An antibody Fv against a HicB-like antitoxin

The target was a protein from Sulfobacillus containing a HicB-like antitoxin domain. Its binding site spanned one face of a helix and the neighboring strands and loops, mixing acidic side chains with hydrophobic patches.

Target sequence: MARYTVIVEKGDGEYFAYVPALPGCTSAGKTPGEALDQIIEAINLTIVYLAEHQIPIPDRVETIAEVEVN

Starting Fv: VH: QVQLVQSGAEVKKPGASVKVSCKASGYTYTVGFTHWVRQAPGQGLEWMGRINPKNDDTKYAPRLQDRVTMTRDTSTSTVYMELSSLRSEDTAVYYCARGFFAGFSPEYWGQGTTVTVSS VL: DVVMTQSPLSLPVTLGQPASISCKSSQSLDHPYWATQLNWFQQRPGQSPRRLIYEVSNRDSGVPDRFSGSGSGTDFTLKISRVEAEDVGVYYCMQGLRGTLTFGQGTRLEIK

Folding the sequences together gives this model.
Amino acid sequence: MARYTVIVEKGDGEYFAYVPALPGCTSAGKTPGEALDQIIEAINLTIVYLAEHQIPIPDRVETIAEVEVN
Amino acid sequence: QVQLVQSGAEVKKPGASVKVSCKASGYTYTVGFTHWVRQAPGQGLEWMGRINPKNDDTKYAPRLQDRVTMTRDTSTSTVYMELSSLRSEDTAVYYCARGFFAGFSPEYWGQGTTVTVSS
Amino acid sequence: DVVMTQSPLSLPVTLGQPASISCKSSQSLDHPYWATQLNWFQQRPGQSPRRLIYEVSNRDSGVPDRFSGSGSGTDFTLKISRVEAEDVGVYYCMQGLRGTLTFGQGTRLEIK
Repeated sequence: MARYTVIVEKGDGEYFAYVPALPGCTSAGKTPGEALDQIIEAINLTIVYLAEHQIPIPDRVETIAEVEVN
Repeated sequence: QVQLVQSGAEVKKPGASVKVSCKASGYTYTVGFTHWVRQAPGQGLEWMGRINPKNDDTKYAPRLQDRVTMTRDTSTSTVYMELSSLRSEDTAVYYCARGFFAGFSPEYWGQGTTVTVSS
Repeated sequence: DVVMTQSPLSLPVTLGQPASISCKSSQSLDHPYWATQLNWFQQRPGQSPRRLIYEVSNRDSGVPDRFSGSGSGTDFTLKISRVEAEDVGVYYCMQGLRGTLTFGQGTRLEIK
């Protein structure tokens, strides 16, 4: 079971999701939950497409961290 | 193989409406946006709007938002674009286009539907 | 609203020579986390548009390697290293941020 980091961004009154490890893999929704639900389906389709075309699946992003600065 | 097949050419009078269909085959219909783009004779490409066929969410170009409606029928994998209050300047080839996944950029394009508005 | 401006609008090229098309956006297309949504399309006479390049520099499947895209910020370029007869047509850049598409005016490429 693979894990992928997903970034959800609010813009223009909608929520957009994208996958740093899978360029071009994106989704949108009216809520963060909708964007996340749709990105799961988009990831699965992207992986099948890459495998069918014998394109190496990129390494996933290991972590995203937040740091405090003063 | 992904294909988008559009309905046939239409001839309309000013003030009428036109409804163009776009049927998808070859890939899961429910992921990504379907865009509508038109091209007047000798002119460039104009984005009209998009629909998310999974949940009916739409966004229209501001210039057209009062006259355009996009809908979908999931049972037939078809999206529709309806343009009302037609004018002669709406004469164009109308394309549907969609991205491979939930991407923003349309990878697959229909064959185009010519709509002619003449008195 | 983002405006996309192409130059030149007409591009006569000798067969076998390179061609270059510029696309400028009215606002930076850079994004801190995801790839820039800048794309190139080709429309051959009498045909539907075909995507050549997505996310600035990625060629779609089946696009010859003589096509390349580059750029960042507001300035983007499509290059054809050696123009062939089948390259005749109109080329559009497009930005697609958040699924709102804006096309350039088009560049008509012709063999002189």

All structures and binding effects described here were predicted, and none were measured. Binder residues carry HC for heavy chain or LC for light chain, numbered sequentially along each; residues without a chain label belong to the target. Each mutant was made from the best design so far, the reference, and compared with it.

The first mutant, HC p.Phe100Leu / LC p.His31Thr, was expected to bind about as well as the starting Fv, which remained the reference. HC Phe100 had rested against Tyr49, whereas leucine only grazed Leu45, and LC Thr31 lost the histidine's hydrogen bond to Glu9. Either these contacts mattered little, or a new hydrogen bond from LC Ser61 to His53 compensated.

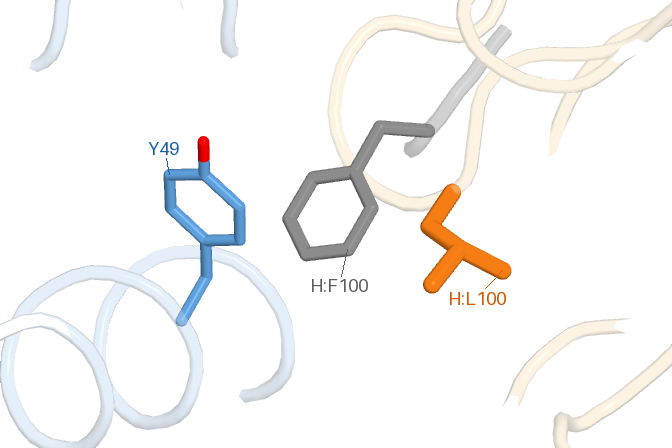
HC p.Phe100Leu near Tyr49, with the old side chain gray, the new one orange and the target blue. The close-ups each come from a single predicted structure, whose polar contacts are dashed; the discussion ignores those that don't recur across predictions.

HC p.Arg50Phe / HC p.Phe100Tyr was expected to be a weaker binder. HC Arg50 had formed a salt bridge with Glu14, which phenylalanine cannot do, while tyrosine added a hydroxyl to the ring that had met Tyr49. The mutant could not be placed reliably, leaving the cause uncertain.

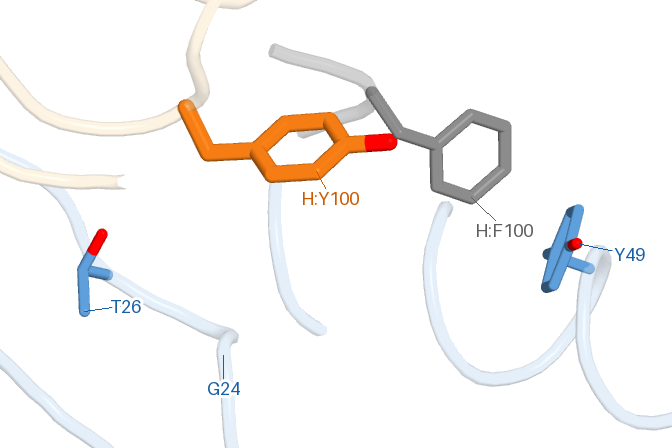
HC p.Phe100Tyr overlaid on the reference pose, with Gly24, Thr26 and Tyr49.

HC p.Phe104His / LC p.Glu55Asp also gave a weaker predicted binder. HC Phe104 had lain against Phe16 and Thr26, and LC Glu55 had touched Pro23 and hydrogen-bonded to the Gly24 backbone. A more polar ring and a shorter acid might have compromised these contacts, but no dependable pose emerged.

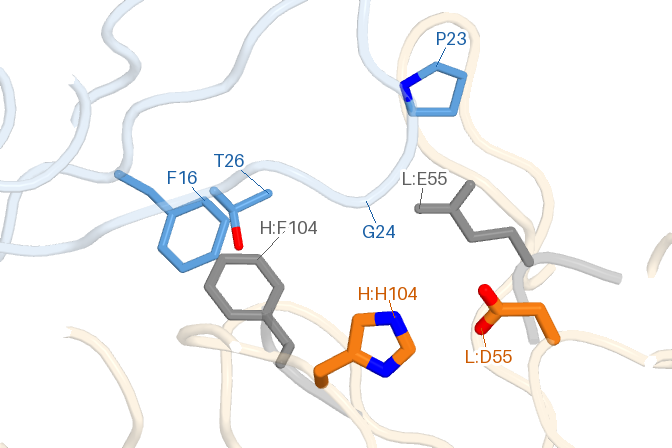
HC p.Phe104His / LC p.Glu55Asp with Phe16, Pro23, Gly24 and Thr26.

HC p.Ala102Ile / LC p.Trp34Ala was expected to be a stronger binder and became the reference. HC Ile102 exchanged a backbone hydrogen bond to Thr26 for packing against Gly24 and Tyr49. LC Ala34 kept the tryptophan's contact with Tyr18 but let go of Thr26. The isoleucine's hydrophobic reach may have outweighed losses here and elsewhere, although removing the bulky indole could also have helped.

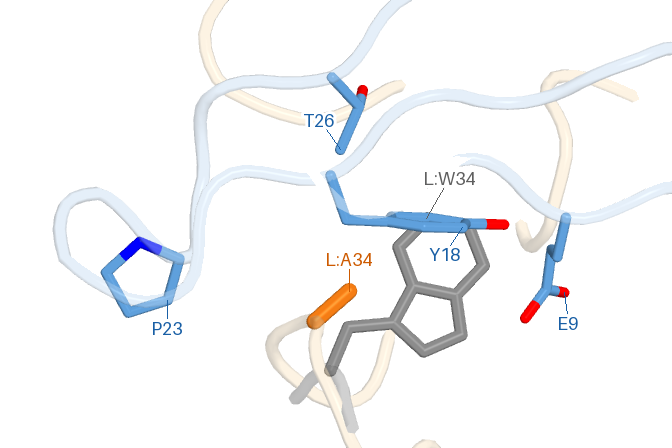
LC p.Trp34Ala with Glu9, Tyr18, Pro23 and Thr26.

For HC p.Phe101His / LC p.Tyr33Arg, the expectation was a weaker binder. HC Phe101 had covered Ala42, Leu45 and Thr46 on the helix, and LC Tyr33 had covered Ile7 and Tyr18 on the strands. More polar replacements plausibly suited these largely nonpolar patches less well, though the new pose was too uncertain to tell.

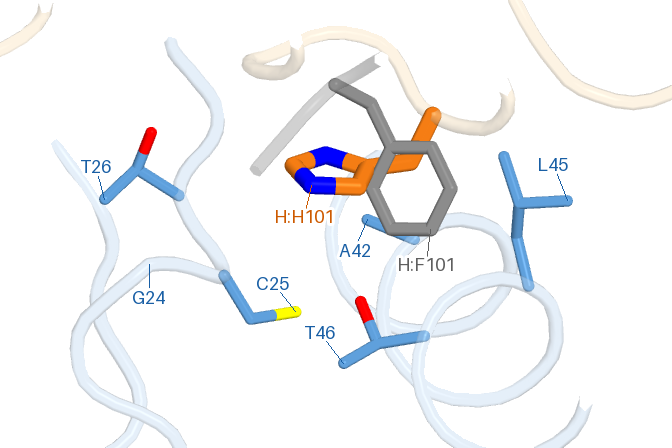
HC p.Phe101His with Ala42, Leu45, Thr46 and the stretch from Gly24 to Thr26.

HC p.Asn55Tyr / HC p.Thr58Ile yielded a stronger predicted binder, and both mutations were carried forward. In CDR-H2, HC Asn55 had scarcely reached Gln38. Tyrosine lay along Glu34 and Gln38 and hydrogen-bonded to Asp37, pairing a broad ring with a polar tip. HC position 58 made no lasting contact before or after, so tyrosine seemed the likelier contributor, though it was never tested alone.

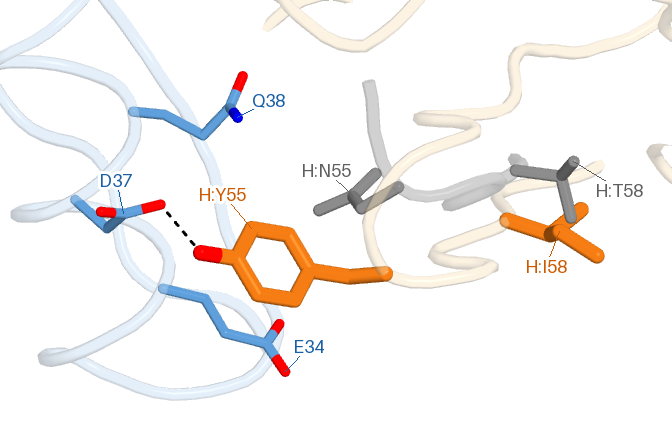
HC p.Asn55Tyr / HC p.Thr58Ile with Glu34, Asp37 and Gln38.

HC p.Asn52Asp / LC p.His31Ser was expected to be a much weaker binder. HC Asp52 preserved the hydrogen bond to Gln38 but brought negative charge toward an already acidic helix, suggesting repulsion. LC Ser31 also gave up the packing that histidine now made against Tyr18.

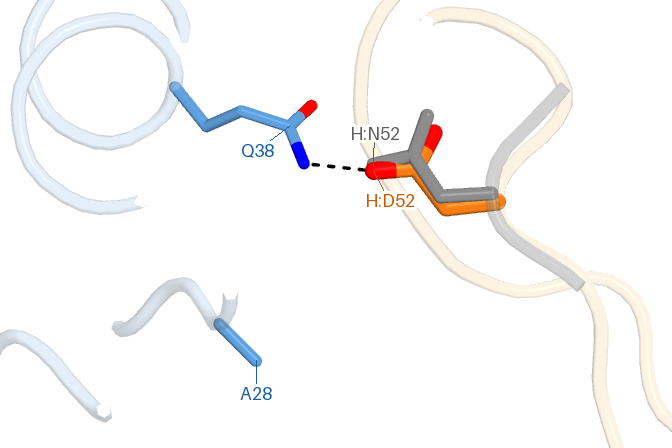
HC p.Asn52Asp with Ala28 and Gln38.

With HC p.Phe101Pro / LC p.Gly99Phe, the Fv was expected to be a stronger binder, and it became the reference. Proline kept Tyr49 but released Leu45 and Thr46, while its CDR-H3 neighbors gained packing: HC Phe100 against Leu45, HC Ile102 against Tyr49 and HC Phe104 against Ala42. In CDR-L3, where glycine had made no stable contact, LC Phe99 spread across Thr26, Ser27 and Ala28. Loop stiffening and new strand coverage may both have contributed.

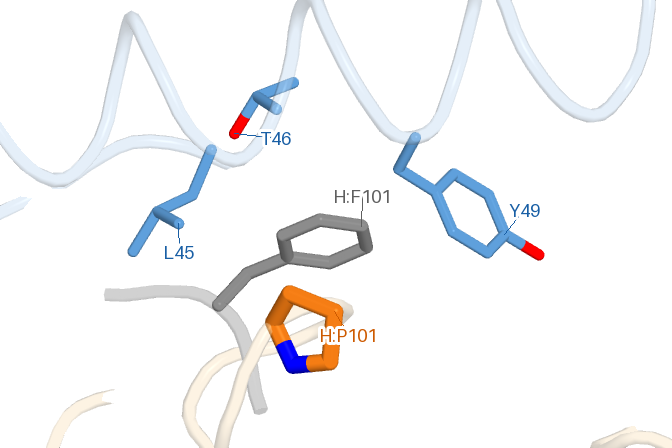
HC p.Phe101Pro with Leu45, Thr46 and Tyr49.

HC p.Phe100Pro / LC p.His31Ser came out as a weaker predicted binder. The original rings had touched Leu45 and Tyr18, respectively, and neither replacement held on to the target, so lost packing was a plausible cause.

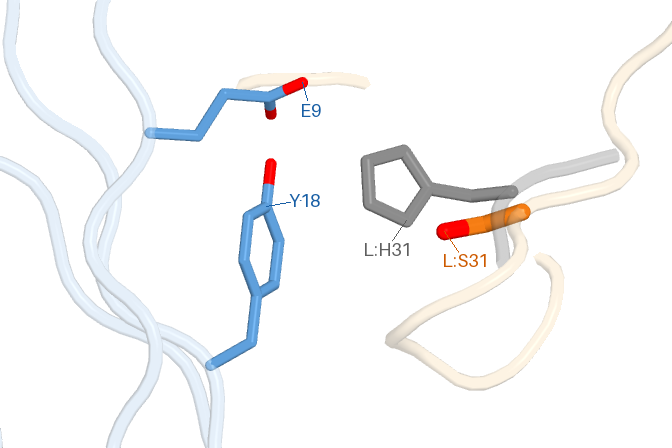
LC p.His31Ser with Glu9 and Tyr18.

HC p.Val31Ser / HC p.Phe100Pro was likewise expected to be a weaker binder. In CDR-H1, serine touched Gln38 and added a hydrogen bond to Glu41, but both mutated positions lost Leu45. Backbone hydrogen bonds from HC Thr30 and HC Gly32 to Gln38 also disappeared. The new polar contacts apparently did not repay those losses.

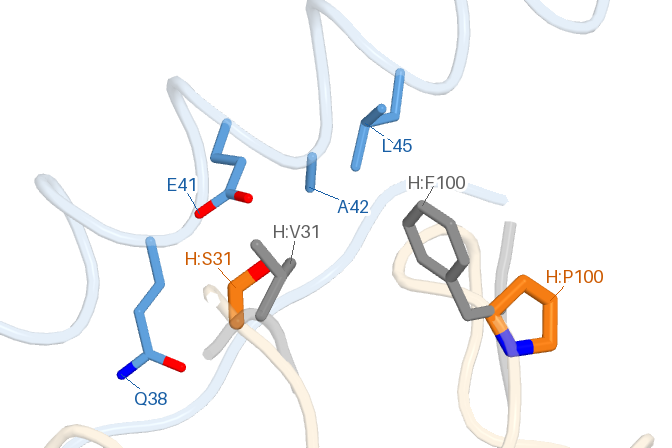
HC p.Val31Ser / HC p.Phe100Pro with Gln38, Glu41, Ala42 and Leu45.

For HC p.Arg50Lys / LC p.Arg98Gln, a weaker binder was predicted. Lysine maintained the salt bridge to Glu14. Glutamine stayed against Phe16 but lost the arginine's salt bridges to Glu9 and Asp12. Positive charge there probably mattered, even though HC Lys59 picked up Asp12.

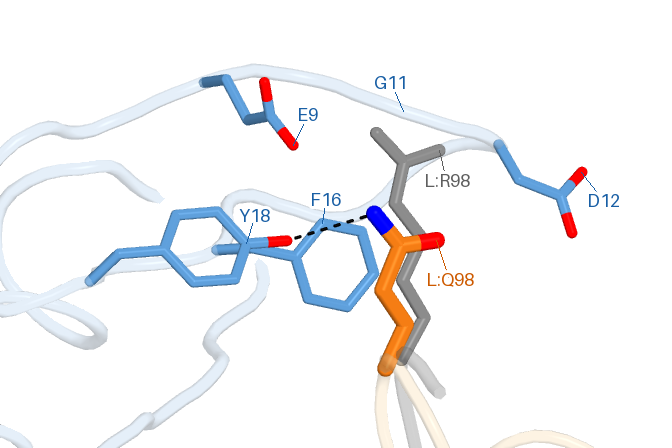
LC p.Arg98Gln with Glu9, Asp12 and Phe16.

LC p.His31Tyr / LC p.Ala35Trp was expected to be a far weaker binder. Tyrosine retained packing against Tyr18 and hydrogen-bonded to it and to Glu9. Tryptophan kept the alanine's packing and backbone hydrogen bond with Pro23 and also reached Gly24. Although HC Phe104 lost Ala42, the contacts did not explain so large a decline.

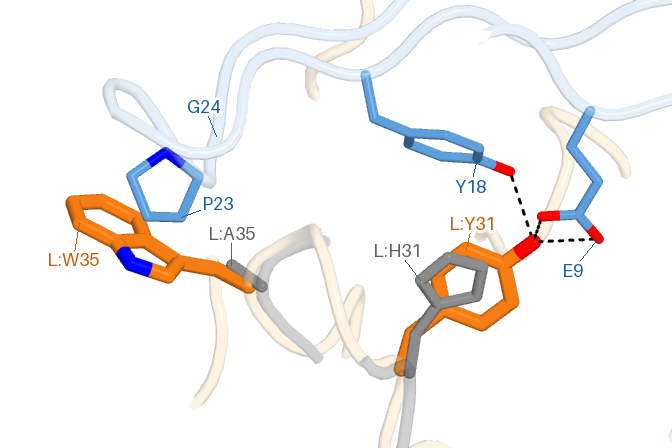
LC p.His31Tyr / LC p.Ala35Trp with Glu9, Tyr18, Pro23 and Gly24.

LC p.Ala35Gly / LC p.Phe99Gly produced a weaker predicted binder. LC Gly35 lost the backbone hydrogen bond and merely brushed Pro23, while LC Gly99 no longer covered Thr26, Ser27 and Ala28. CDR-H3 gained contacts nearby, but seemingly too little to offset the missing side chains.

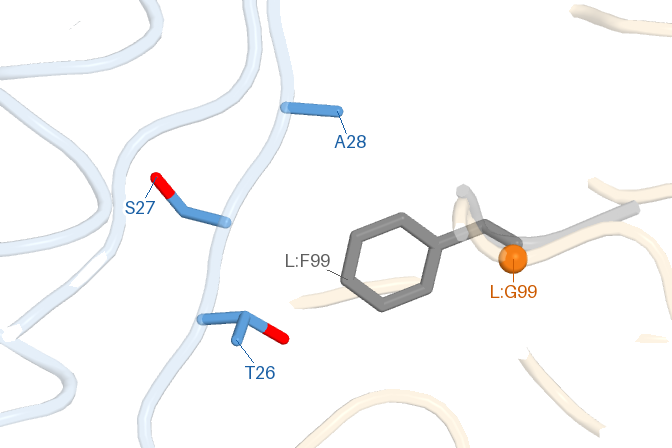
LC p.Phe99Gly with Thr26, Ser27 and Ala28.

HC p.Asn52Thr / HC p.Phe104Asn was expected to be a much weaker binder. Threonine hydrogen-bonded to Glu41 instead of Gln38, and asparagine abandoned the phenylalanine's packing against Gly24, Cys25 and Ala42. The pose shifted, suggesting that one or both original residues had anchored it.

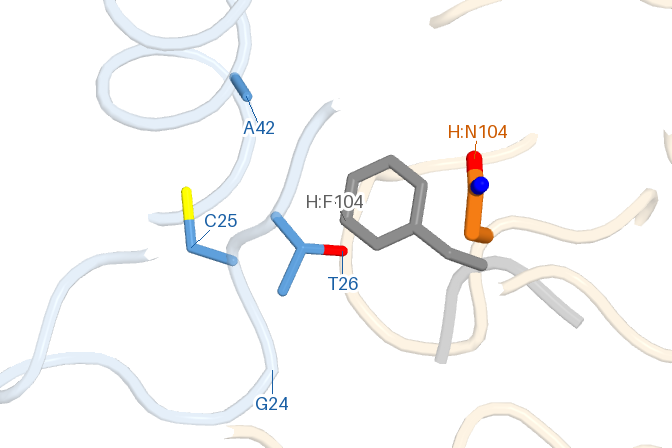
HC p.Phe104Asn with Gly24, Cys25, Thr26 and Ala42.

With LC p.Tyr33Met / LC p.Ala35Trp, the expectation was a weaker binder. Methionine kept the tyrosine's contacts with Ile7 and Tyr18 and added Pro20. Tryptophan touched Pro23, this time without the backbone hydrogen bond. Both mutants carrying LC Trp35 had declined, hinting that bulk was unwelcome there, though neither isolated it.

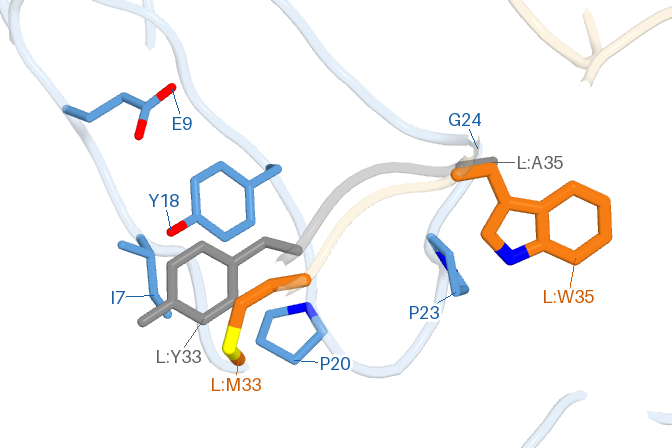
LC p.Tyr33Met / LC p.Ala35Trp with Ile7, Tyr18, Pro20 and Pro23.

The best design overall carried HC p.Asn55Tyr / HC p.Thr58Ile / HC p.Phe101Pro / HC p.Ala102Ile / LC p.Trp34Ala / LC p.Gly99Phe. It was expected to be a far stronger binder than the starting Fv, and its interface was modelled with confidence.

Final Fv: VH: QVQLVQSGAEVKKPGASVKVSCKASGYTYTVGFTHWVRQAPGQGLEWMGRINPKYDDIKYAPRLQDRVTMTRDTSTSTVYMELSSLRSEDTAVYYCARGFPIGFSPEYWGQGTTVTVSS VL: DVVMTQSPLSLPVTLGQPASISCKSSQSLDHPYAATQLNWFQQRPGQSPRRLIYEVSNRDSGVPDRFSGSGSGTDFTLKISRVEAEDVGVYYCMQGLRFTLTFGQGTRLEIK

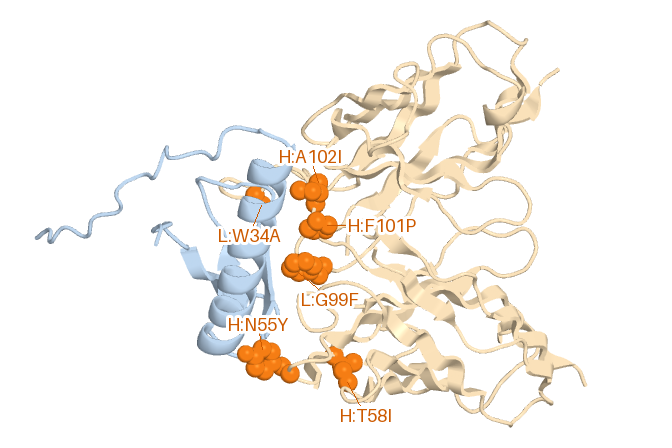
The final complex, with the target pale blue, the binder pale orange and side chains that differ from the start as orange spheres.

Taken together, the predictions favored hydrophobic coverage from the helix across to the strands. HC Phe100, HC Pro101 and HC Ile102 covered Leu45 and Tyr49, HC Phe104 met Gly24, Cys25 and Ala42, and LC Phe99 lay along Thr26 to Ala28. Around Tyr18 and Pro23, they favored the rings of LC His31 and LC Tyr33 beside small alanines at LC positions 34 and 35. The polar surface was best matched by neutral hydrogen-bonding side chains on the helix, HC Asn52 and HC Tyr55, and by positive charges, HC Arg50 facing Glu14 and LC Arg98 facing Glu9 and Asp12.

They disfavored an acid at HC position 52, proline at HC position 100, polar replacements for HC Phe104, loss of charge at LC position 98, and glycine or tryptophan at LC position 35. Because the mutations came in pairs, each of these single-position preferences remained an inference.